Reshaping an antibody against a bacterial glutaredoxin

The antibody fragment studied here covers a patch of a gammaproteobacterial glutaredoxin made of an exposed beta strand, the helix beside it and a nearby loop. The surface mixes hydrophobic side chains with acidic ones.

Target sequence: MTTLTLYHREGCHLCDNMADALTPLAAELRFTLAYVDIDADPELRQRFNEKIPVLMVGEDVVCCHFLDEKALRQALTDG

Starting heavy-chain and light-chain variable domains: VH: EVQLVESGGGLVKPGGSLKLSCAASGFTVNSYNMSWVRQSPEKRLEWVATIESGSDETYYPDSVKGRFTISRDNAKNTLYLQMSSLRSDDTAIYYCTRNLGKNGAFDYWGQGTILTVSS VL: DIVVTQSPKFMSTSAGDRVSITCKARQDIGYYLNWYQQKPGQSPKLLIYRTVWLLTGVPDRFTGSGSGTDFTLTISSVQSEDVADYFCQQSYSTSVTFGAGTKLELK

In silico complex, binder last:
């Protein structure tokens, strides 16, 4: 089963919107969702600070800031 | 590393008062909503207080409203729970927690401090 | 306050089994349902945020599902370290509330 990782920060409006959009898709598209707070790790903060939200599959970026559902479906089928 | 360490629990007679402390490290306490959650001897979990980040607005359930006060000292990075008019059904482990999201899921918990209210 | 009712209260299972714990809310709470694990002698630990989101360090044998009023926590292959109490909790309202808990034991 494919794992999507959402890198987020507390208080981030765009992060909340992406999480809300992804939540109903989890059942339809059969993926696991991981929720990672970038402020818990200085390396993650450095890498993602102004780029969040970032949605990734493995090491590949699927989309930033806004959910790109077409890119998401492409990433899940290329597996 | 995020850590929360509670202290100040003990044995108190009914009607008494006690103040709990929670030392936070690895984050700035004022940047998050912070809460207290208690667990009864029967293992029931109950939220008892929240203080908002920045604004210092506070919220309580009816079970403790008027008897409990949450506060924080940003200079010490410390959260407090002042309890008064204690009853036997306030007997519990009291956990300091950090909120995830507006209303609170609780993503970090301390080890807890025990309050026993008994004659 | 929004009541959440958890079942079963008690579950005895074998290692490797698939188990499910349910949580029912008295009103539509969208996806605002969280799950906690509490191992013996430890503080609760947030496992799942907003129905489906796994926190860092949570094994992917744990899954959450549901919406509205009916929610499920599933463990696909129970391990011995999963012996714990499990609690659901709604965060839809400011006055957050917890289920009564489910105790998971191994046979």
């Amino acid at each position: 089963m494919t794992t999507l990782t959402l890198y987020h920060r507390e208080g981030c409006h765009l992060c909340d919107n992406m999480a809300d959009a992804l939540t109903p898709l989890a059942a339809e598209l059969r993926f696991t969702l991981a929720y990672v707070d970038i402020d818990a790790d200085p390396e993650l903060r450095q890498r993602f600070n102004e780029k969040i939200p970032v949605l990734m599959v493995g090491e590949d970026v699927v989309c930033c800031h806004f959910l790109d559902e077409k890119a998401l479906r492409q990433a899940l089928t290329d597996g | 590393e995020v850590q929360l360490v509670e202290s100040g629990g003990g044995l108190v007679k009914p009607g008494g008062s006690l103040k709990l402390s929670c030392a936070a490290s690895g984050f700035t306490v004022n940047s998050y909503n912070m809460s207290w959650v208690r667990q009864s001897p029967e293992k029931r979990l109950e939220w008892v207080a929240t203080i908002e980040s920045g604004s210092d607005e506070t919220y309580y359930p009816d079970s403790v409203k008027g008897r409990f006060t949450i506060s924080r000292d940003n200079a010490k990075n410390t959260l407090y729970l002042q309890m008064s008019s204690l009853r036997s059904d306030d007997t519990a482990i009291y956990y300091c927690t950090r909120n995830l999201g507006k209303n609170g899921a609780f993503d970090y918990w301390g080890q807890g401090t025990i309050l026993t209210v008994s004659s | 306050d929004i009541v959440v009712t958890q079942s079963p209260k008690f579950m005895s299972t074998s290692a490797g089994d698939r188990v499910s714990i349910t949580c029912k809310a008295r009103q539509d709470i969208g996806y605002y349902l969280n799950w906690y694990q509490q191992k013996p002698g430890q503080s609760p630990k947030l496992l799942i945020y907003r129905t489906v989101w796994l926190l860092t360090g949570v094994p992917d044998r744990f899954t959450g599902s549901g919406s509205g009023t009916d929610f499920t926590l599933t463990i696909s292959s129970v391990q011995s370290e999963d012996v714990a109490d499990y609690f659901c909790q709604q965060s839809y309202s400011t006055s957050v509330t917890f289920g009564a808990g489910t105790k998971l034991e191994l046979k």

Residues are numbered sequentially along each chain. All structures and outcomes are computed, with predictions rather than experiments deciding how each candidate ranks.

At the start, the light-chain CDR-L2 loop lies along the target's strand, with light-chain Trp53 nestled between strand and helix. The heavy chain reaches target Glu10, Tyr35 and Asp37. Each candidate is built on the running best and compared with it.

The first candidate carries heavy-chain Asn103Gly, at a CDR-H3 position with no stable contact to the target. It ranks better and becomes the running best. The glycine makes no lasting contact either, so any benefit is probably indirect, perhaps an easier backbone conformation for the loop.

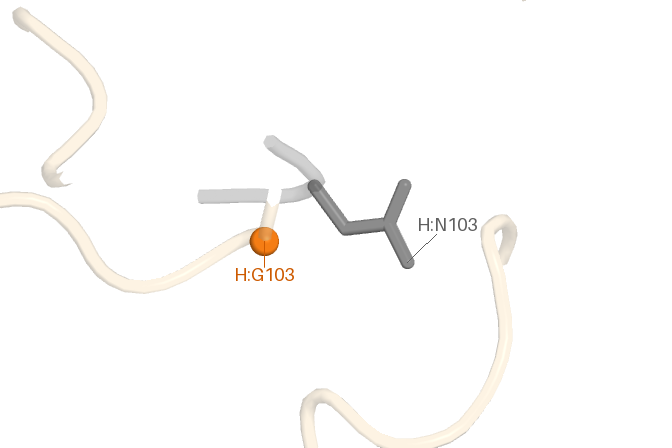
Heavy-chain Asn103Gly, with the old side chain in gray and the new in orange; target residues, blue in these close-ups, are too distant to appear. Only one of the repeated predictions is pictured each time, with dashes for its possible hydrogen bonds; the text goes by what most predictions agree on, which may be fewer bonds.

Next come heavy-chain Ser31Thr, Tyr32Met and Gly101Tyr. All three original residues meet target Glu10: Ser31 grazes it, Tyr32 rests against it and Gly101 forms a backbone hydrogen bond to it. The candidate ranks far worse, with no reliable binding arrangement predicted. Losing an aromatic ring while enlarging a glycine may disrupt the fit around Glu10, though the effects cannot be separated.

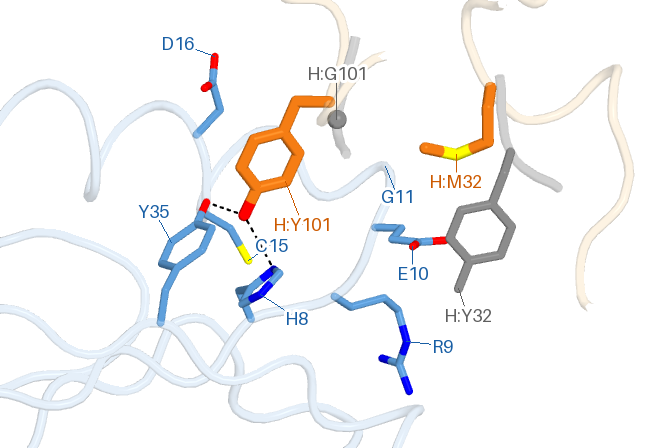
Heavy-chain Gly101Tyr and Tyr32Met, with target residues including His8, Glu10, Gly11 and Tyr35.

Light-chain Tyr31Leu and Leu54Val follow. Tyr31 lies against Thr23 and Pro24 of the target's helix, while Leu54 pairs its backbone with target Leu33 and Tyr35. Predicted binding is much weaker, and the antibody's placement becomes uncertain. Leucine may cover the helix less well than a flat ring, or valine may be too short to support the strand pairing.

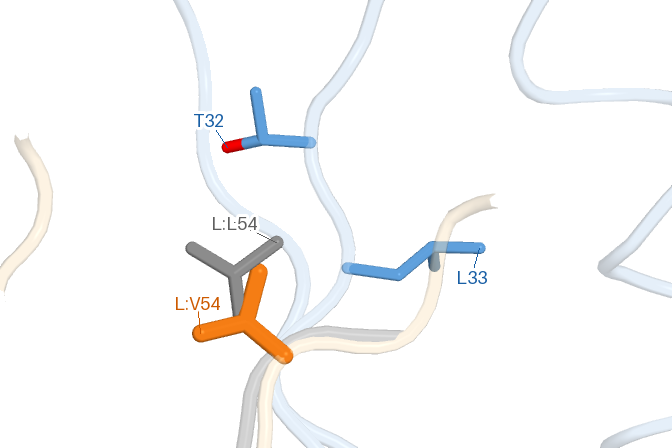
Light-chain Leu54Val beside target Thr32 and Leu33.

Heavy-chain Ser31Ala and Leu100Val alter the serine that brushes target Glu10 and the leucine that leans on target Tyr35. This candidate comes out behind in the prediction. Ala31 has no persistent contact, and Val100 only skims Glu10 and Tyr35. Reduced hydrophobic packing from the shorter valine is a plausible cause, although it is not tested alone.

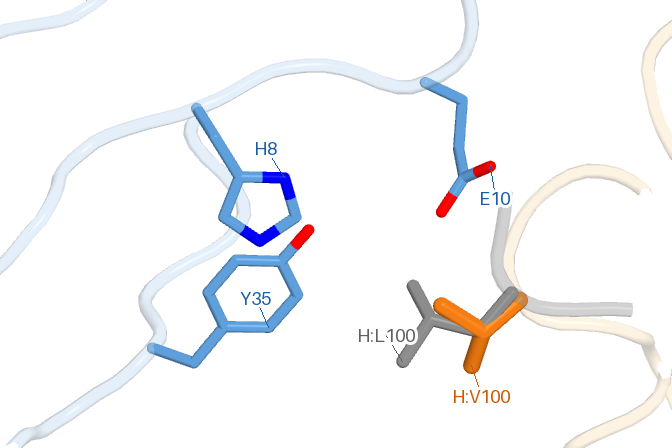
Heavy-chain Leu100Val near target His8, Glu10 and Tyr35.

Heavy-chain Leu100Val now appears with heavy-chain Ser31Leu and light-chain Leu55Ile, whose original leucine lightly touches target Tyr35. The modelled interface deteriorates sharply. Leu31 and Ile55 keep only marginal contacts, and Val100 again loses the close packing on Tyr35. Light-chain Thr56 gains a hydrogen bond to the backbone of target Tyr35, evidently without compensating. The contacts do not explain why this drop is larger.

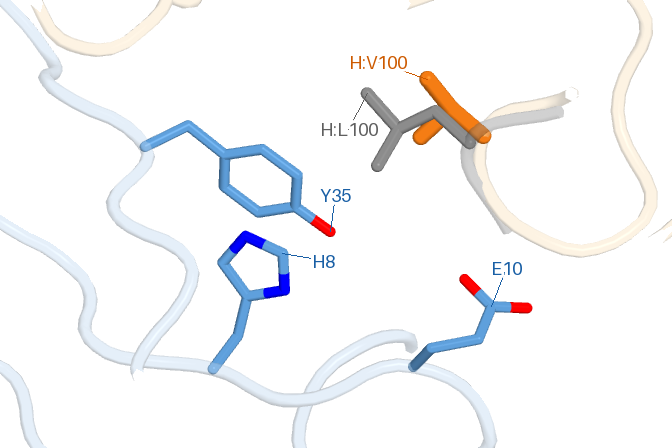
Heavy-chain Leu100Val with target His8, Glu10 and Tyr35.

Heavy-chain Lys102Thr replaces a CDR-H3 lysine that only grazes target Glu10. It ranks far lower. The threonine has no regular contact with the target. So slight a contact hardly explains the loss, but the lysine's positive charge may suit this acidic surface, or it may help shape the loop.

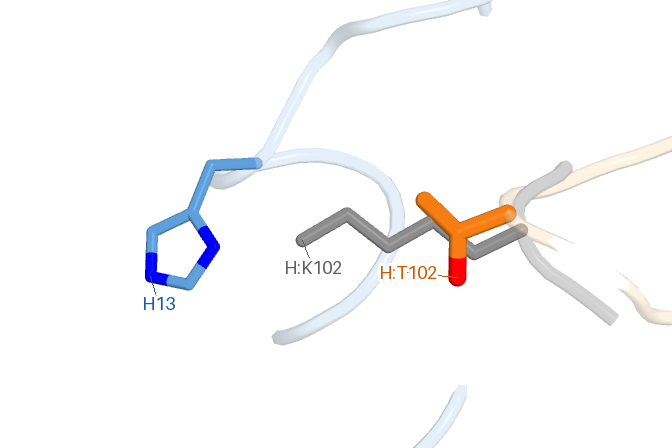
Heavy-chain Lys102Thr near target His13.

Another candidate combines heavy-chain Ser31Val, Leu100Phe and Tyr108Ser. Ser31 and Tyr108 sit at the fringe, near target Glu10 and Ala40 respectively, while Leu100 presses on target Tyr35. It falls far behind in the prediction, with no dependable docking position. Phenylalanine might crowd Tyr35, but either of the other substitutions could contribute.

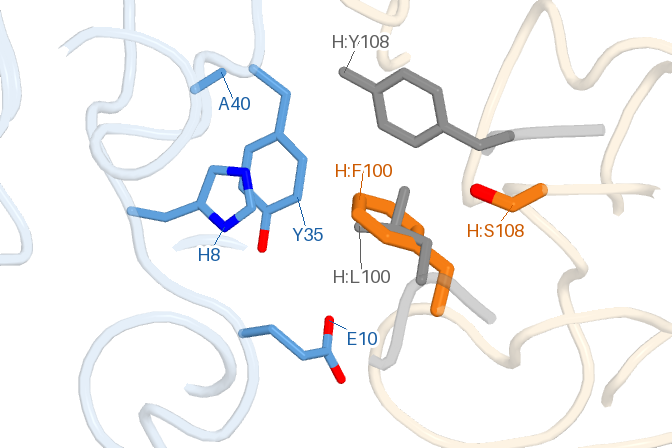
Heavy-chain Leu100Phe and Tyr108Ser, with target His8, Glu10, Tyr35 and Ala40.

Heavy-chain Arg98Tyr is paired with light-chain Tyr49Asn. The arginine forms a salt bridge with target Asp37, and the tyrosine, a framework residue, sits against target Tyr35. The pair ranks far worse, and the complex cannot be modelled with confidence. A charge pair and an aromatic contact are removed together, so either could be responsible.

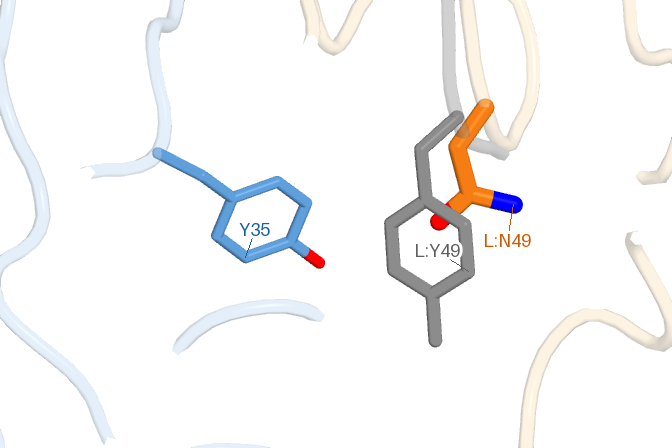
Light-chain Tyr49Asn beside target Tyr35.

Heavy-chain Leu100Tyr and Gly101Tyr then join light-chain Tyr31Gly, changing residues that contact target Tyr35, Glu10 and the helix, respectively. Predicted binding is far weaker, and no clear orientation emerges. Two adjacent rings may overfill the space under CDR-H3, while glycine offers no side chain to cover target Thr23 and Pro24.

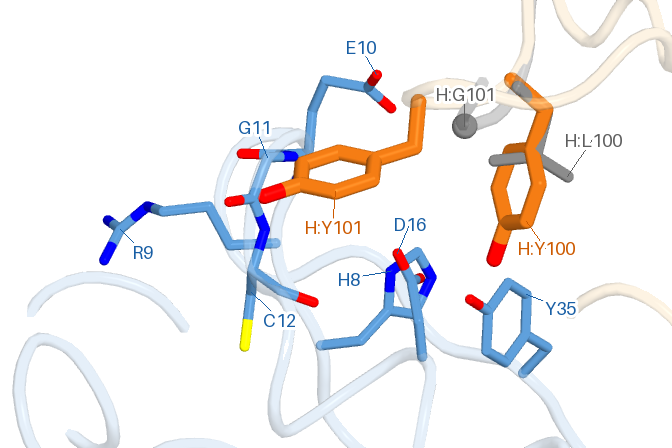
Heavy-chain Gly101Tyr and Leu100Tyr, overlaid on the earlier design's pose, with target residues including His8, Glu10 and Tyr35.

Heavy-chain Gly101Ile changes only the glycine whose backbone bonds to target Glu10. It ranks much lower, leaving the binding geometry unresolved. This position probably needs glycine's small size or backbone freedom to approach the target's loop, which also fits both candidates with tyrosine here.

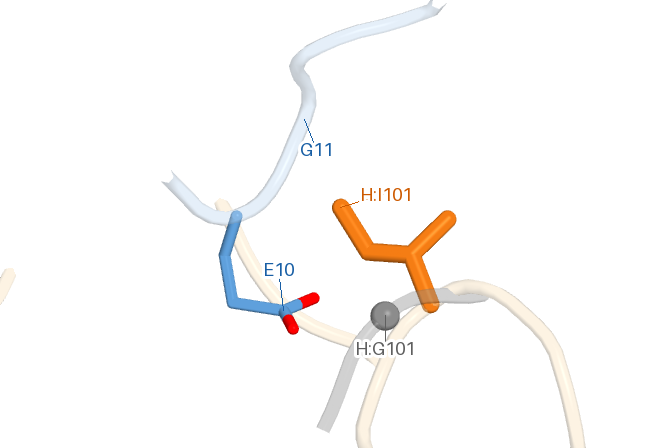
Heavy-chain Gly101Ile next to target Glu10 and Gly11.

Light-chain Tyr49Asn is tried by itself, replacing the ring that meets target Tyr35. The candidate comes out far behind in the prediction, again without a trustworthy placement. A small polar amide probably cannot replace that aromatic packing. This substitution alone could account for the earlier result with heavy-chain Arg98Tyr, whose own effect remains unknown.

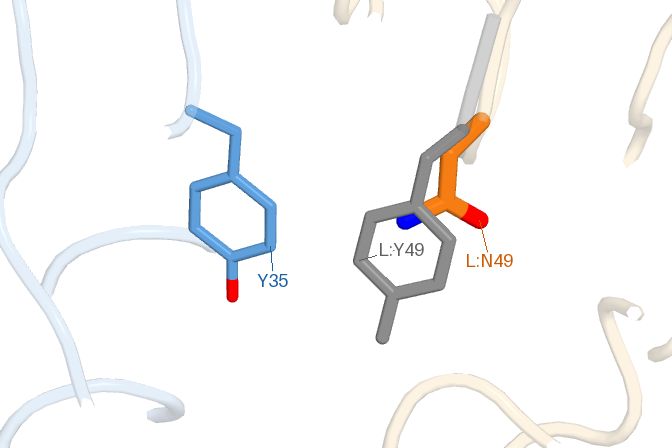
Light-chain Tyr49Asn and target Tyr35.

Light-chain Arg50Lys and Leu54Ile change the salt-bridge partner of target Asp20 and the residue paired with the target's strand. The modelled interface improves, and both enter the running best. Lys50 keeps the salt bridge, and Ile54 keeps the backbone bonds to target Leu33 and Tyr35. Isoleucine favors strand conformations while retaining the bulk that valine lacks, which may help, but neither substitution can be credited alone.

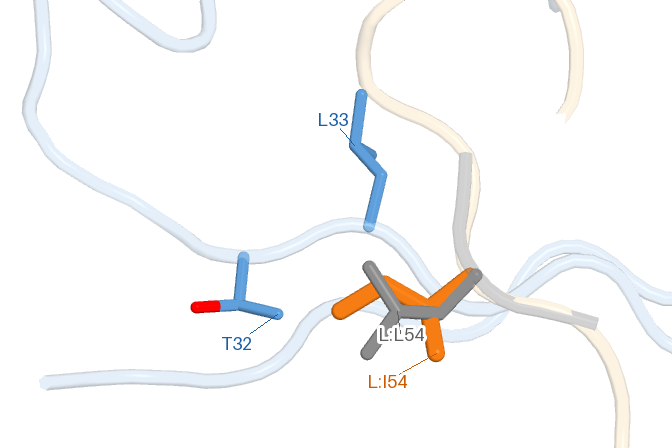
Light-chain Leu54Ile beside target Thr32 and Leu33.

Heavy-chain Asp107Leu affects a CDR-H3 residue with no sustained target contact. The ranking is essentially unchanged, and the running best stays as it is. Leu107 also makes no lasting contact, yet the salt bridge between heavy-chain Arg98 and target Asp37 disappears. That bridge may contribute little, or its loss may be offset by removing a negative charge near an acidic target.

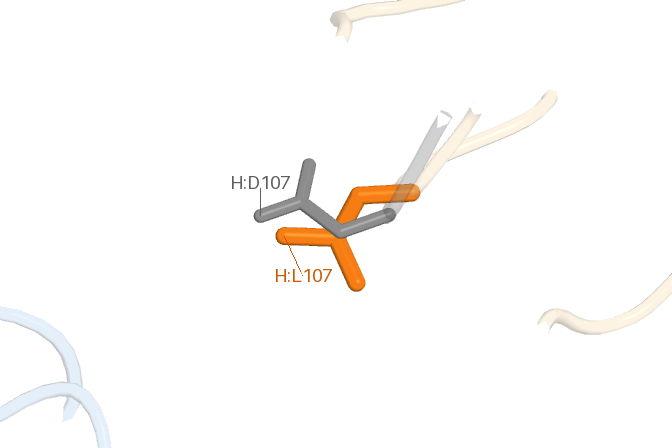
Heavy-chain Asp107Leu, with no target residue near enough to show.

Heavy-chain Asn99Asp and Leu100Met come with light-chain Lys50Glu. Asn99 brushes target Glu10, Leu100 contacts target Tyr35 and Lys50 pairs with target Asp20. The candidate ranks far worse and has no convincing bound arrangement. New negative charges near Glu10 and Asp20 are likely to be repelled, and the methionine's role is unclear.

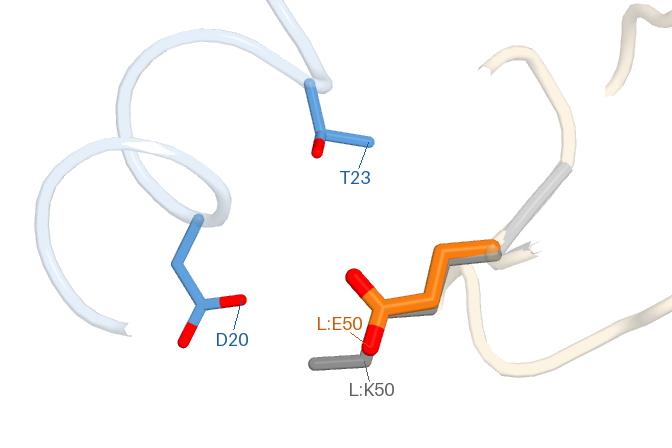
Light-chain Lys50Glu, overlaid on the earlier design's pose, with target Asp20 and Thr23.

Heavy-chain Ser31Lys, Asn33Trp and Gly104Ser change the serine at the edge of target Glu10 and two residues without stable target contacts. Predicted binding is stronger, and all three are carried forward. None of the new residues touches the target consistently, but heavy-chain Lys102 gains a backbone hydrogen bond to Glu10. Together they may settle CDR-H3 into a better position, and the added positive charge may also help.

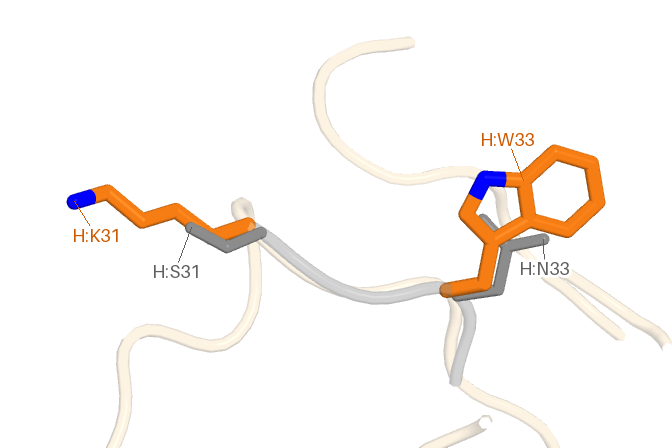
Heavy-chain Ser31Lys and Asn33Trp, with no target residue within drawing distance.

This candidate is the overall best, ranking far better than the start with a confidently predicted interface. It carries heavy-chain Ser31Lys, Asn33Trp, Asn103Gly and Gly104Ser, plus light-chain Arg50Lys and Leu54Ile.

Final sequences: VH: EVQLVESGGGLVKPGGSLKLSCAASGFTVNKYWMSWVRQSPEKRLEWVATIESGSDETYYPDSVKGRFTISRDNAKNTLYLQMSSLRSDDTAIYYCTRNLGKGSAFDYWGQGTILTVSS VL: DIVVTQSPKFMSTSAGDRVSITCKARQDIGYYLNWYQQKPGQSPKLLIYKTVWILTGVPDRFTGSGSGTDFTLTISSVQSEDVADYFCQQSYSTSVTFGAGTKLELK

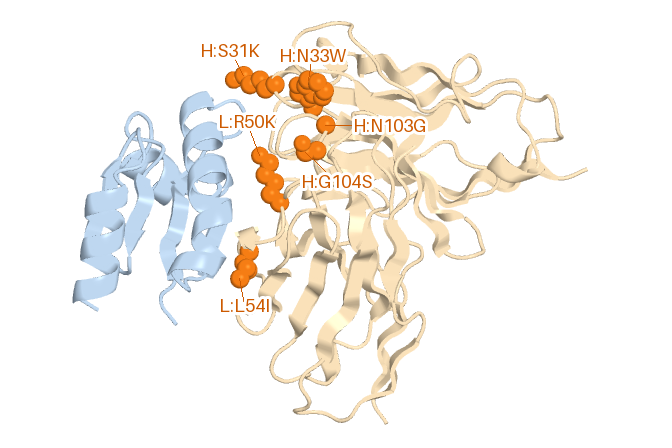
The whole final complex, with the target pale blue, the antibody pale orange and side chains that differ from the start as orange spheres.

The predictions favor a binder that surrounds target Tyr35 with an aromatic ring at light-chain 49 and leucines at heavy-chain 100 and light-chain 55. Light-chain Ile54 pairs with the target's strand, and light-chain Tyr31 covers the helix. Light-chain Trp53, never varied here, contacts target Leu6, Ala19, Leu22 and residues 33 to 35, and hydrogen-bonds to target Thr23.

At the acidic sites, the predictions favor a positive charge at light-chain 50 facing target Asp20, and heavy-chain Tyr32, Gly101 and Lys102 around target Glu10. The salt bridge from heavy-chain Arg98 to target Asp37 appears less critical. They argue against enlarging heavy-chain Gly101 or swapping light-chain Tyr49 or heavy-chain Lys102 for small polar residues. Less certainly, they disfavor replacing heavy-chain Leu100 or light-chain Tyr31, and adding acids opposite the target's own. The predicted gains come from conservative substitutions at the interface and from loop positions just outside it.